Student: How does a nanobody grip a patch of helices and loops where greasy side chains sit among charged ones that prefer water? The target is a helicase associated domain-containing protein from Streptomycetaceae, possibly just one domain of it.

Target: MQPLQAPSPTPAAGRAAKGPSKASQAFQRGLAALTQYIAREGHHRVPRSHTEQITVEGEVTPVRLGVFMSNTKQRRDKLGDPQRAALRELGIEWA

Starting nanobody: QVQLVESGGGSVQAGGSLRLSCAASGSTSSVSIMGWFRQAPGKEREGVAALLPSIDFTYYADSVKGRFTVSLDNAKNTVYLQMNSLKPEDTALYYCAALGRDLSGGRGSGLQIYWGQGTQVTVSA

In silico complex, binder last:
């Protein structure tokens, strides 16, 4: 079990290492979608039903950003410090 | 507390280039996203390009991808917008913007936006 580090660097070239967890990837995609939304719209008032299209490795990928914001707010007590810092950098007050 | 001063706007024929500059001063430590917005007559303001340096993120509106490049000179606290292959549709008032945390203790949306005065870009056919 890895220590409480965020998943990020490519594991050693041993080929046996696992990639980032699904939860970590989902948060990173939510964060990217939120950043893009704010950069386009100039605010973070995301409608609950909003889906944001982001590009991941050259592929357009939908992210249900409204749901991401609602769920992350509801579960904010479970955010790690790096996740909180990222959201607060984007002006998210409840983080 | 953040002041933004734009320069570099002007008139150019279609196919030409312009480089906009935006110097930031004041209490810049709370700013996370810096970028450019534009507003054409009769249209809503739209984001054009932006940077979030802490995670090496850049954003471009689809209409400008491949033609515009946003960059930051940290030493000068200056963001640039290089605009190439300009089209009449790019004609607009271009604003520099700095976005960050609301430092007023949680009032409002939690996002504070500082705007420049805007610089006009006019592209003739």
């Amino acid at each position: 079990m890895q220590p409480l580090q965020a998943p990020s660097p490519t594991p050693a070239a041993g080929r046996a290492a696992k990639g980032p967890s699904k939860a970590s990837q989902a948060f990173q995609r939510g964060l990217a979608a939120l950043t893009q939304y704010i950069a386009r719209e100039g605010h973070h008032r995301v409608p609950r039903s909003h889906t944001e299209q982001i590009t991941v490795e050259g592929e357009v990928t939908p992210v249900r950003l409204g749901v991401f914001m609602s769920n992350t707010k509801q579960r904010r007590d479970k955010l790690g410090d790096p996740q909180r810092a990222a959201l607060r950098e984007l002006g998210i007050e409840w983080a | 507390q953040v002041q933004l001063v734009e320069s570099g706007g002007g008139s150019v024929q279609a196919g030409g280039s312009l480089r906009l500059s935006c110097a930031a001063s004041g209490s810049t430590s709370s700013v996370s996203i810096m970028g450019w917005f534009r507003q054409a007559p009769g249209k809503e303001r739209e984001g054009v390009a932006a940077l979030l340096p802490s995670i090496d993120f850049t954003y471009y509106a689809d209409s400008v991808k491949g033609r515009f490049t946003v960059s930051l000179d940290n030493a000068k606290n200056t963001v640039y917008l290089q605009m190439n292959s300009l089209k009449p549709e790019d004609t607009a008032l271009y604003y520099c913007a700095a976005l960050g945390r609301d430092l007023s203790g949680g009032r409002g949306s939690g996002l504070q936006i500082y705007w420049g005065q805007g610089t006009q870009v006019t592209v003739s056919a």

Tutor: It has to cover nonpolar surface without stranding polar groups. Every structure and effect here comes from a prediction model, with no binding measured. Numbering runs sequentially along each chain, and mutations are always in the binder.

Student: What happens with p.Phe57Thr and p.Gly110Asn?

Tutor: This candidate ranks lower than the start. In CDR2, Phe57 lies against target Thr35 and Gln36, while in CDR3 the Gly110 backbone hydrogen-bonds to target Glu93. Threonine covers less surface and asparagine may restrict the loop, but the new placement is too uncertain to tell.

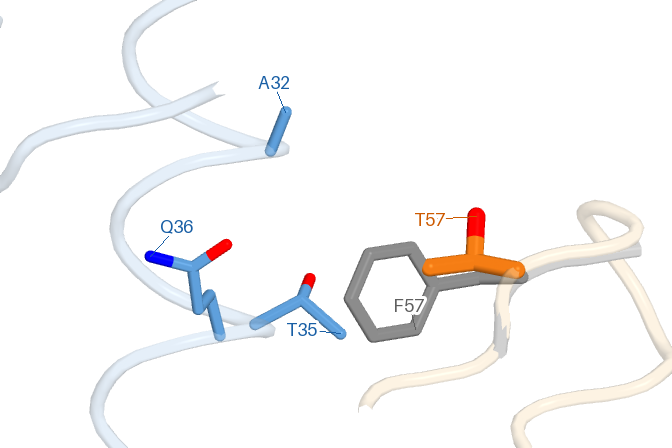
p.Phe57Thr, overlaid on the earlier pose, with the old side chain gray, the new one orange and target Ala32, Thr35 and Gln36 blue. In every panel, a dashed line is a polar contact in that particular model; some don't hold up in repeat predictions, and the text doesn't count them.

Student: What about p.Ile33Leu, p.Ser54Pro, p.Phe57Ile and p.Gly110Ser?

Tutor: They are predicted to weaken binding, and leave the docking unclear. Ile33, in CDR1, normally meets target Ile38 and Leu90. Proline also lacks the hydroxyl of Ser54, which hydrogen-bonds to target Glu89.

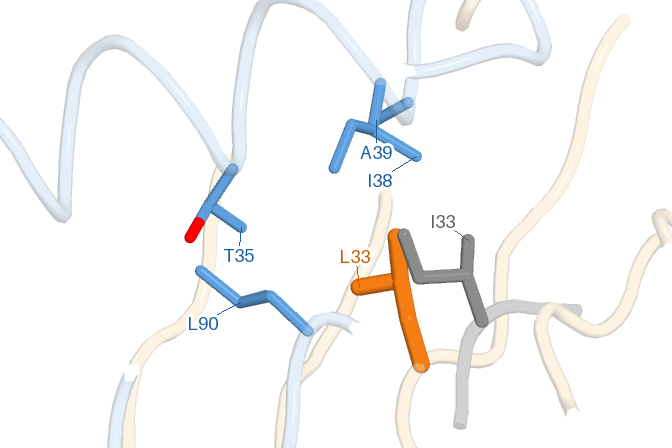
p.Ile33Leu beside target Ile38 and Leu90.

Student: And p.Leu52Asp, p.Asp102Ser, p.Ser109Pro and p.Leu111Ile?

Tutor: The set ranks lower, with no dependable placement. Originally Leu52 contacts target Thr35, Glu89 and Leu90, and Asp102 grazes Glu93. The Ser109 backbone hydrogen-bonds to target His44, while Leu111 rests against His43 and His44. No single mutation can be blamed.

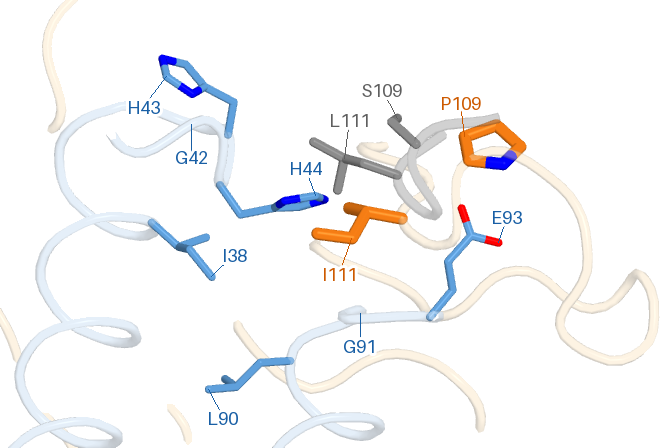
p.Leu111Ile and p.Ser109Pro near target His43, His44 and Glu93.

Student: How do p.Ser32Asp and p.Gly110Glu fare?

Tutor: Weaker binding is predicted. Ser32 hydrogen-bonds to the backbone of target Glu89, and Gly110 to Glu93. Each mutation puts an acid near an acid, so repulsion is plausible, though the new geometry is unreliable.

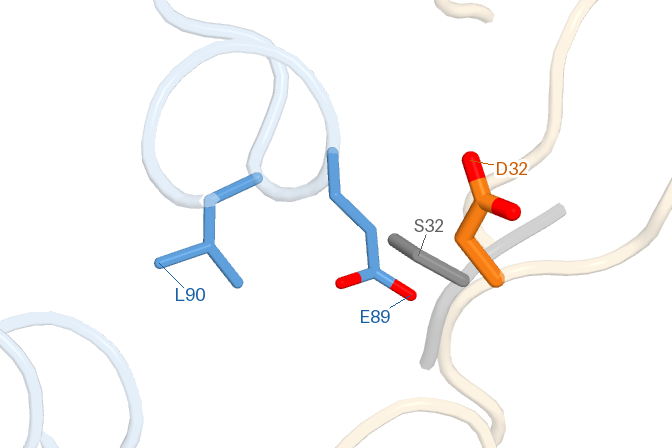
p.Ser32Asp, overlaid on the earlier pose, by target Glu89 and Leu90.

Student: Suppose we take p.Ser32Leu, p.Leu52Trp, p.Arg101Glu and p.Gly110Ala?

Tutor: That ranks lower, so the start remains the best design so far. No clear arrangement emerges. Leucine and tryptophan may crowd target Glu89, and Arg101, which lies against target Arg88, has its charge reversed.

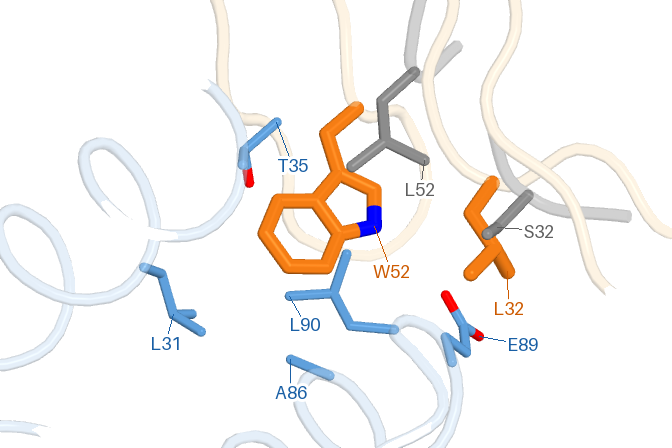
p.Leu52Trp and p.Ser32Leu near target Thr35, Glu89 and Leu90.

Student: What do p.Leu99Phe and p.Gln112Glu do?

Tutor: They are predicted to strengthen binding, and both carry forward. In CDR3, Leu99 contacts only target Gly42, whereas Phe99 also reaches Ile38 and Ala39. A broad ring suits that nonpolar surface. Position 112 has no lasting target contact either way, so the ring is the likelier cause, though it is not tested alone.

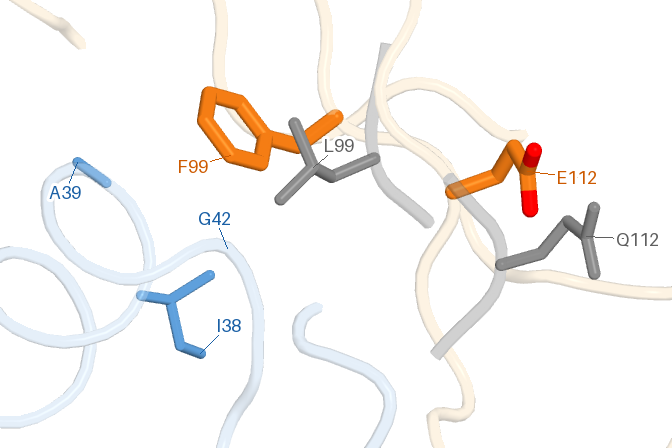
p.Leu99Phe and p.Gln112Glu, with target Ile38, Ala39 and Gly42.

Student: Then p.Gly105Arg with p.Ser109Gly?

Tutor: The ranking is essentially unchanged, so neither is kept. Arg105 gains a glancing contact with target Glu93. Gly109 loses the backbone hydrogen bond to target His44 and only brushes Gly91 and Glu93. That bond may matter little, or the changes may offset each other.

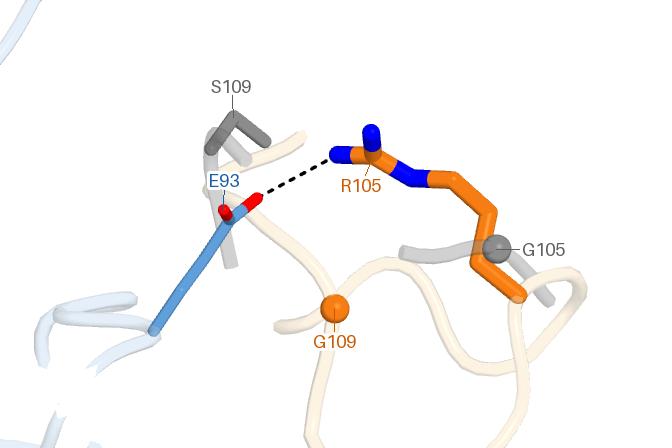
p.Ser109Gly and p.Gly105Arg near target Glu93, with the old binder overlaid on the new pose.

Student: How about p.Ala50Val and p.Leu111Asn?

Tutor: This pair ranks far lower and does not dock convincingly. Ala50, in CDR2, just reaches target Ala39, where valine may be too bulky. Leu111 now sits against target Ile38 and His44, a surface that small, polar asparagine probably covers poorly.

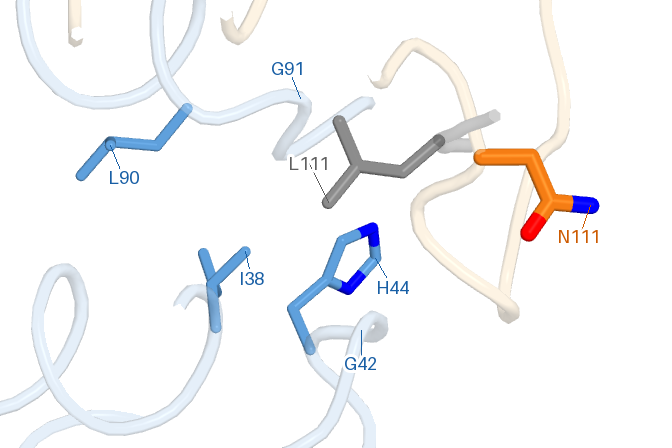
p.Leu111Asn near target Ile38, His44 and Leu90.

Student: And p.Ser54Thr with p.Phe57Trp?

Tutor: Binding is predicted to weaken. Threonine keeps a hydroxyl for target Glu89 but adds a branch, and tryptophan enlarges the ring lying against target Ala32 and Thr35. Either could fit badly, but the model leaves the new contacts unresolved.

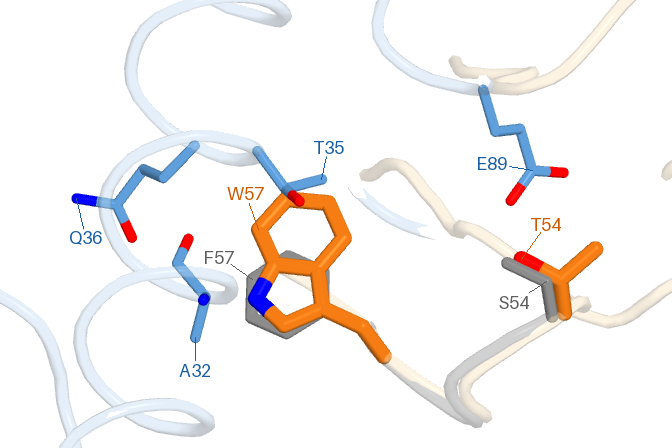
p.Phe57Trp and p.Ser54Thr, overlaid on the earlier pose, near target Ala32, Thr35 and Glu89.

Student: What comes of p.Phe57Leu, p.Tyr59Ile, p.Phe99Trp and p.Leu111Ser?

Tutor: They rank much lower, without a trustworthy pose. CDR2 loses two rings, including Tyr59 against target Gln36. In CDR3, tryptophan may overfill the space at target Ile38 and Gly42, while serine offers less cover than Leu111.

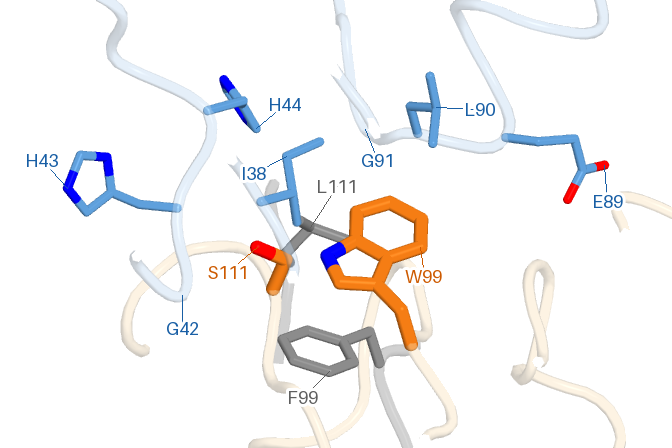
p.Leu111Ser and p.Phe99Trp near target Ile38, Gly42 and His44.

Student: Next, p.Leu103Gly, p.Gly105Arg, p.Leu111Tyr and p.Ile113Gly?

Tutor: This candidate ranks higher and becomes the best design so far. Where Leu111 met target Ile38 and His44, Tyr111 lies against His43, His44 and Gly91 and hydrogen-bonds to the Leu90 backbone. Tyrosine offers both a flat face and a polar tip. Gly103 skims target Glu93, Arg105 has no persistent contact, and Gly113 gives up the contact with target Gly42.

The binder also shifts. Its framework Phe37 now meets target Glu41 and Gly42, and its Gly47 forms a backbone-to-backbone hydrogen bond with Arg40. Meanwhile, binder Ile55 and Phe57 leave target Leu31 and Ala32, respectively. The credit belongs to the whole set.

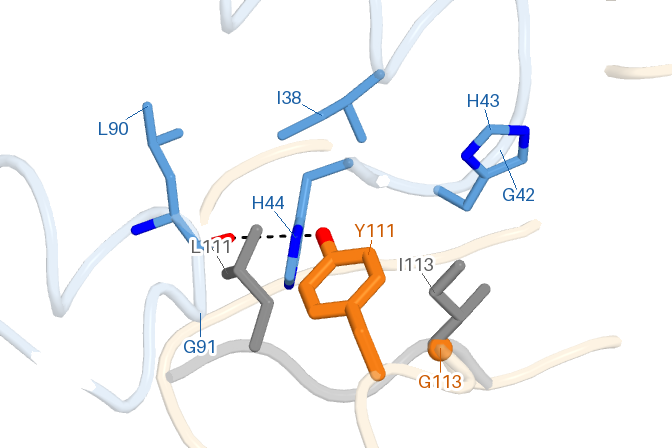
p.Leu111Tyr and p.Ile113Gly near target Gly42, His44 and Leu90, with the old binder overlaid on the new pose.

Student: What about p.Ser32Ala and p.Met34Tyr?

Tutor: They are predicted to weaken binding sharply, and the docking becomes uncertain. Alanine cannot make Ser32's hydrogen bond to target Glu89. Met34 has no regular target contact, but a tyrosine there might disturb the nanobody's own core.

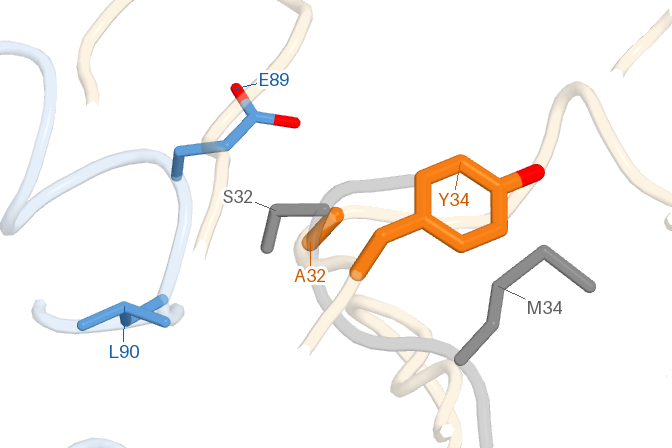
p.Ser32Ala and p.Met34Tyr, with target Glu89 and Leu90.

Student: And p.Ser32Ala with p.Leu52Asp?

Tutor: That combination ranks higher, and both mutations stay. Ala32 only grazes target Glu89 and Leu90, and Asp52 touches Thr35 more lightly than leucine did. Both Ser32 and Ser54 lose their hydrogen bonds to target Glu89, but binder Arg101 gains a salt bridge with it, which may outweigh those losses.

This casts suspicion on Tyr34 in the previous candidate. Asp52 appeared earlier in a lower-ranking set, so its effect may depend on its company.

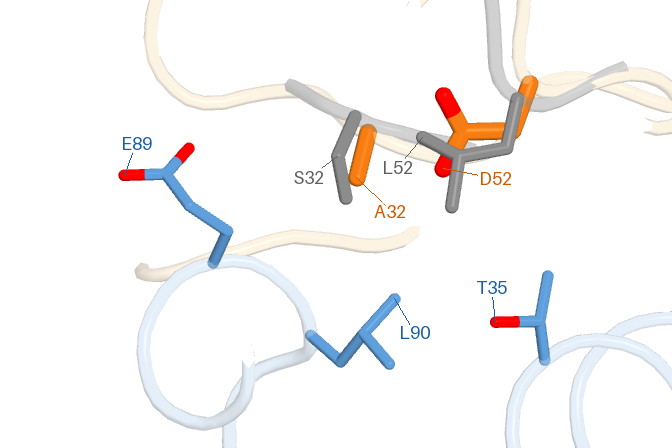
p.Ser32Ala and p.Leu52Asp near target Thr35, Glu89 and Leu90.

Student: What do p.Asp102Ser and p.Ser109Pro give?

Tutor: A far lower rank. Neither position holds a target contact before or after, so contacts do not explain it. Proline might distort CDR3.

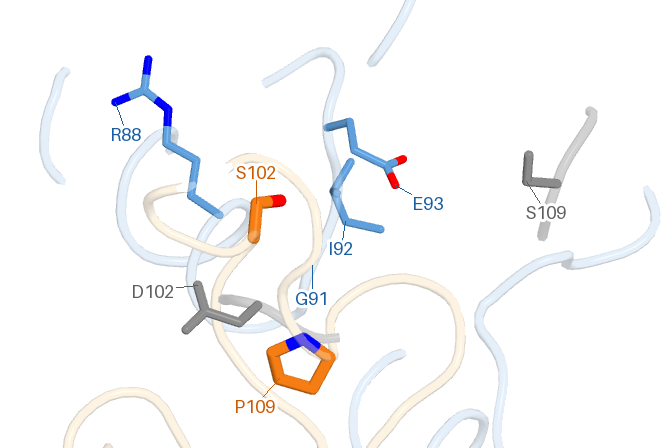
p.Ser109Pro and p.Asp102Ser near target Gly91 and Glu93, with the old binder overlaid on the new pose.

Student: How do p.Tyr59Val and p.Arg107Asp compare?

Tutor: Much weaker binding is predicted, with no settled placement. Tyr59 spans target Gln36, Ala39 and Arg40, probably beyond valine's reach. Arg107 in CDR3 brushes target Glu93, which aspartate could repel.

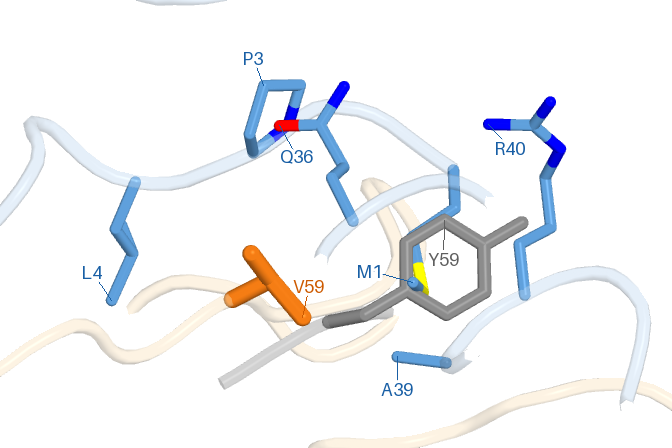
p.Tyr59Val near target Gln36, Ala39 and Arg40.

Student: And p.Ala50Pro, p.Arg101Tyr, p.Gly106Arg and p.Arg107Gln?

Tutor: These rank far lower, and their contacts cannot be read reliably. Tyrosine cannot keep Arg101's salt bridge to target Glu89. Proline may strain the strand where Ala50 meets target Ala39, and the other two mutations alter light contacts with Glu93.

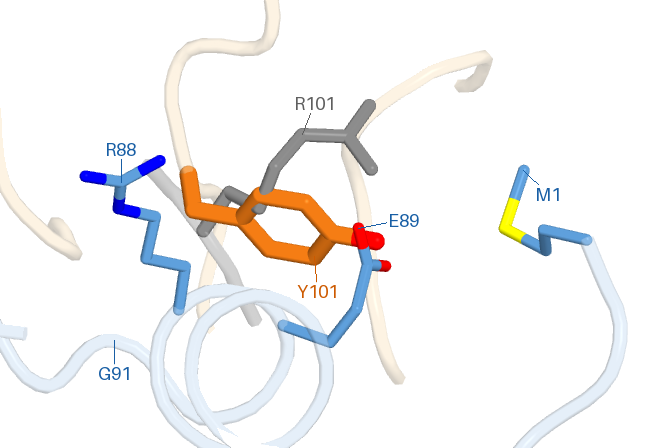
p.Arg101Tyr, overlaid on the earlier pose, near target Arg88 and Glu89.

Student: What about p.Ile55Leu, p.Phe57Tyr, p.Gly100Asn and p.Gly106Asn?

Tutor: They are predicted to weaken binding greatly, leaving the pose in doubt. Ile55 and Phe57 both rest on target Thr35, where even modest changes may matter. Gly100 skims target Glu89, Leu90 and Gly91, and Gly106 skims Glu93, so asparagines might crowd or stiffen CDR3.

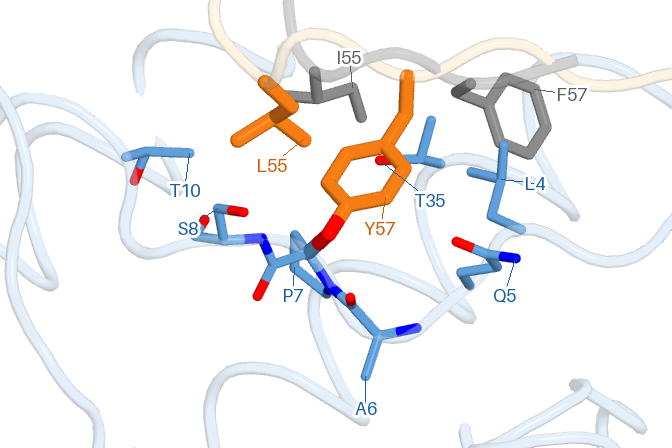
p.Phe57Tyr and p.Ile55Leu, with target Thr35 and residues near the target's N-terminus.

Student: Which design is best overall?

Tutor: The one carrying p.Ser32Ala, p.Leu52Asp, p.Leu99Phe, p.Leu103Gly, p.Gly105Arg, p.Leu111Tyr, p.Gln112Glu and p.Ile113Gly. It ranks far higher than the start, and its interface is predicted with confidence.

Final nanobody: QVQLVESGGGSVQAGGSLRLSCAASGSTSSVAIMGWFRQAPGKEREGVAALDPSIDFTYYADSVKGRFTVSLDNAKNTVYLQMNSLKPEDTALYYCAAFGRDGSRGRGSGYEGYWGQGTQVTVSA

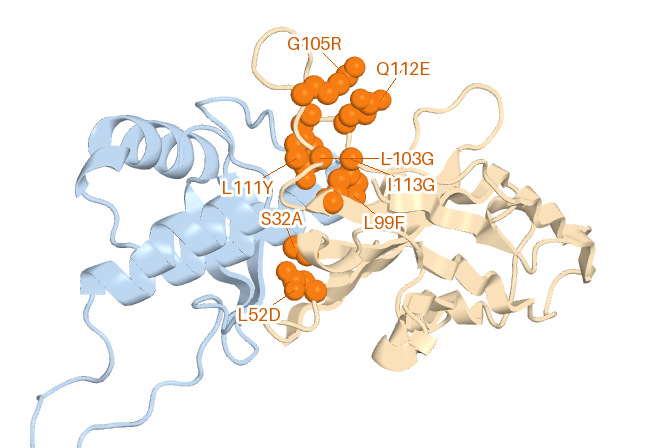
The final complex, with the target pale blue, the binder pale orange and side chains that differ from the start as orange spheres.

Student: So what does this target want from a binder?

Tutor: The predictions favor aromatic cover with a few well-placed polar partners. Binder Phe57 and Tyr59 cover the target helix from Thr35 to Arg40, helped by nonpolar Ile33, Ile55 and small Ala50. Binder Phe99 covers target Ile38 and Gly42, while framework Phe37 and the Gly47 backbone engage the stretch from Arg40 to Gly42. At binder position 111, the favored tyrosine lies against target His43 and His44 and bonds to the Leu90 backbone. At 101, positively charged arginine pairs with target Glu89.

The predictions argue against replacing Phe57, Tyr59 or Gly110, putting small polar residues at 111 or proline at 109, and adding acids at 32, 107 or 110 near the target's glutamates. Every candidate carries several mutations, so these preferences for individual positions remain inferences.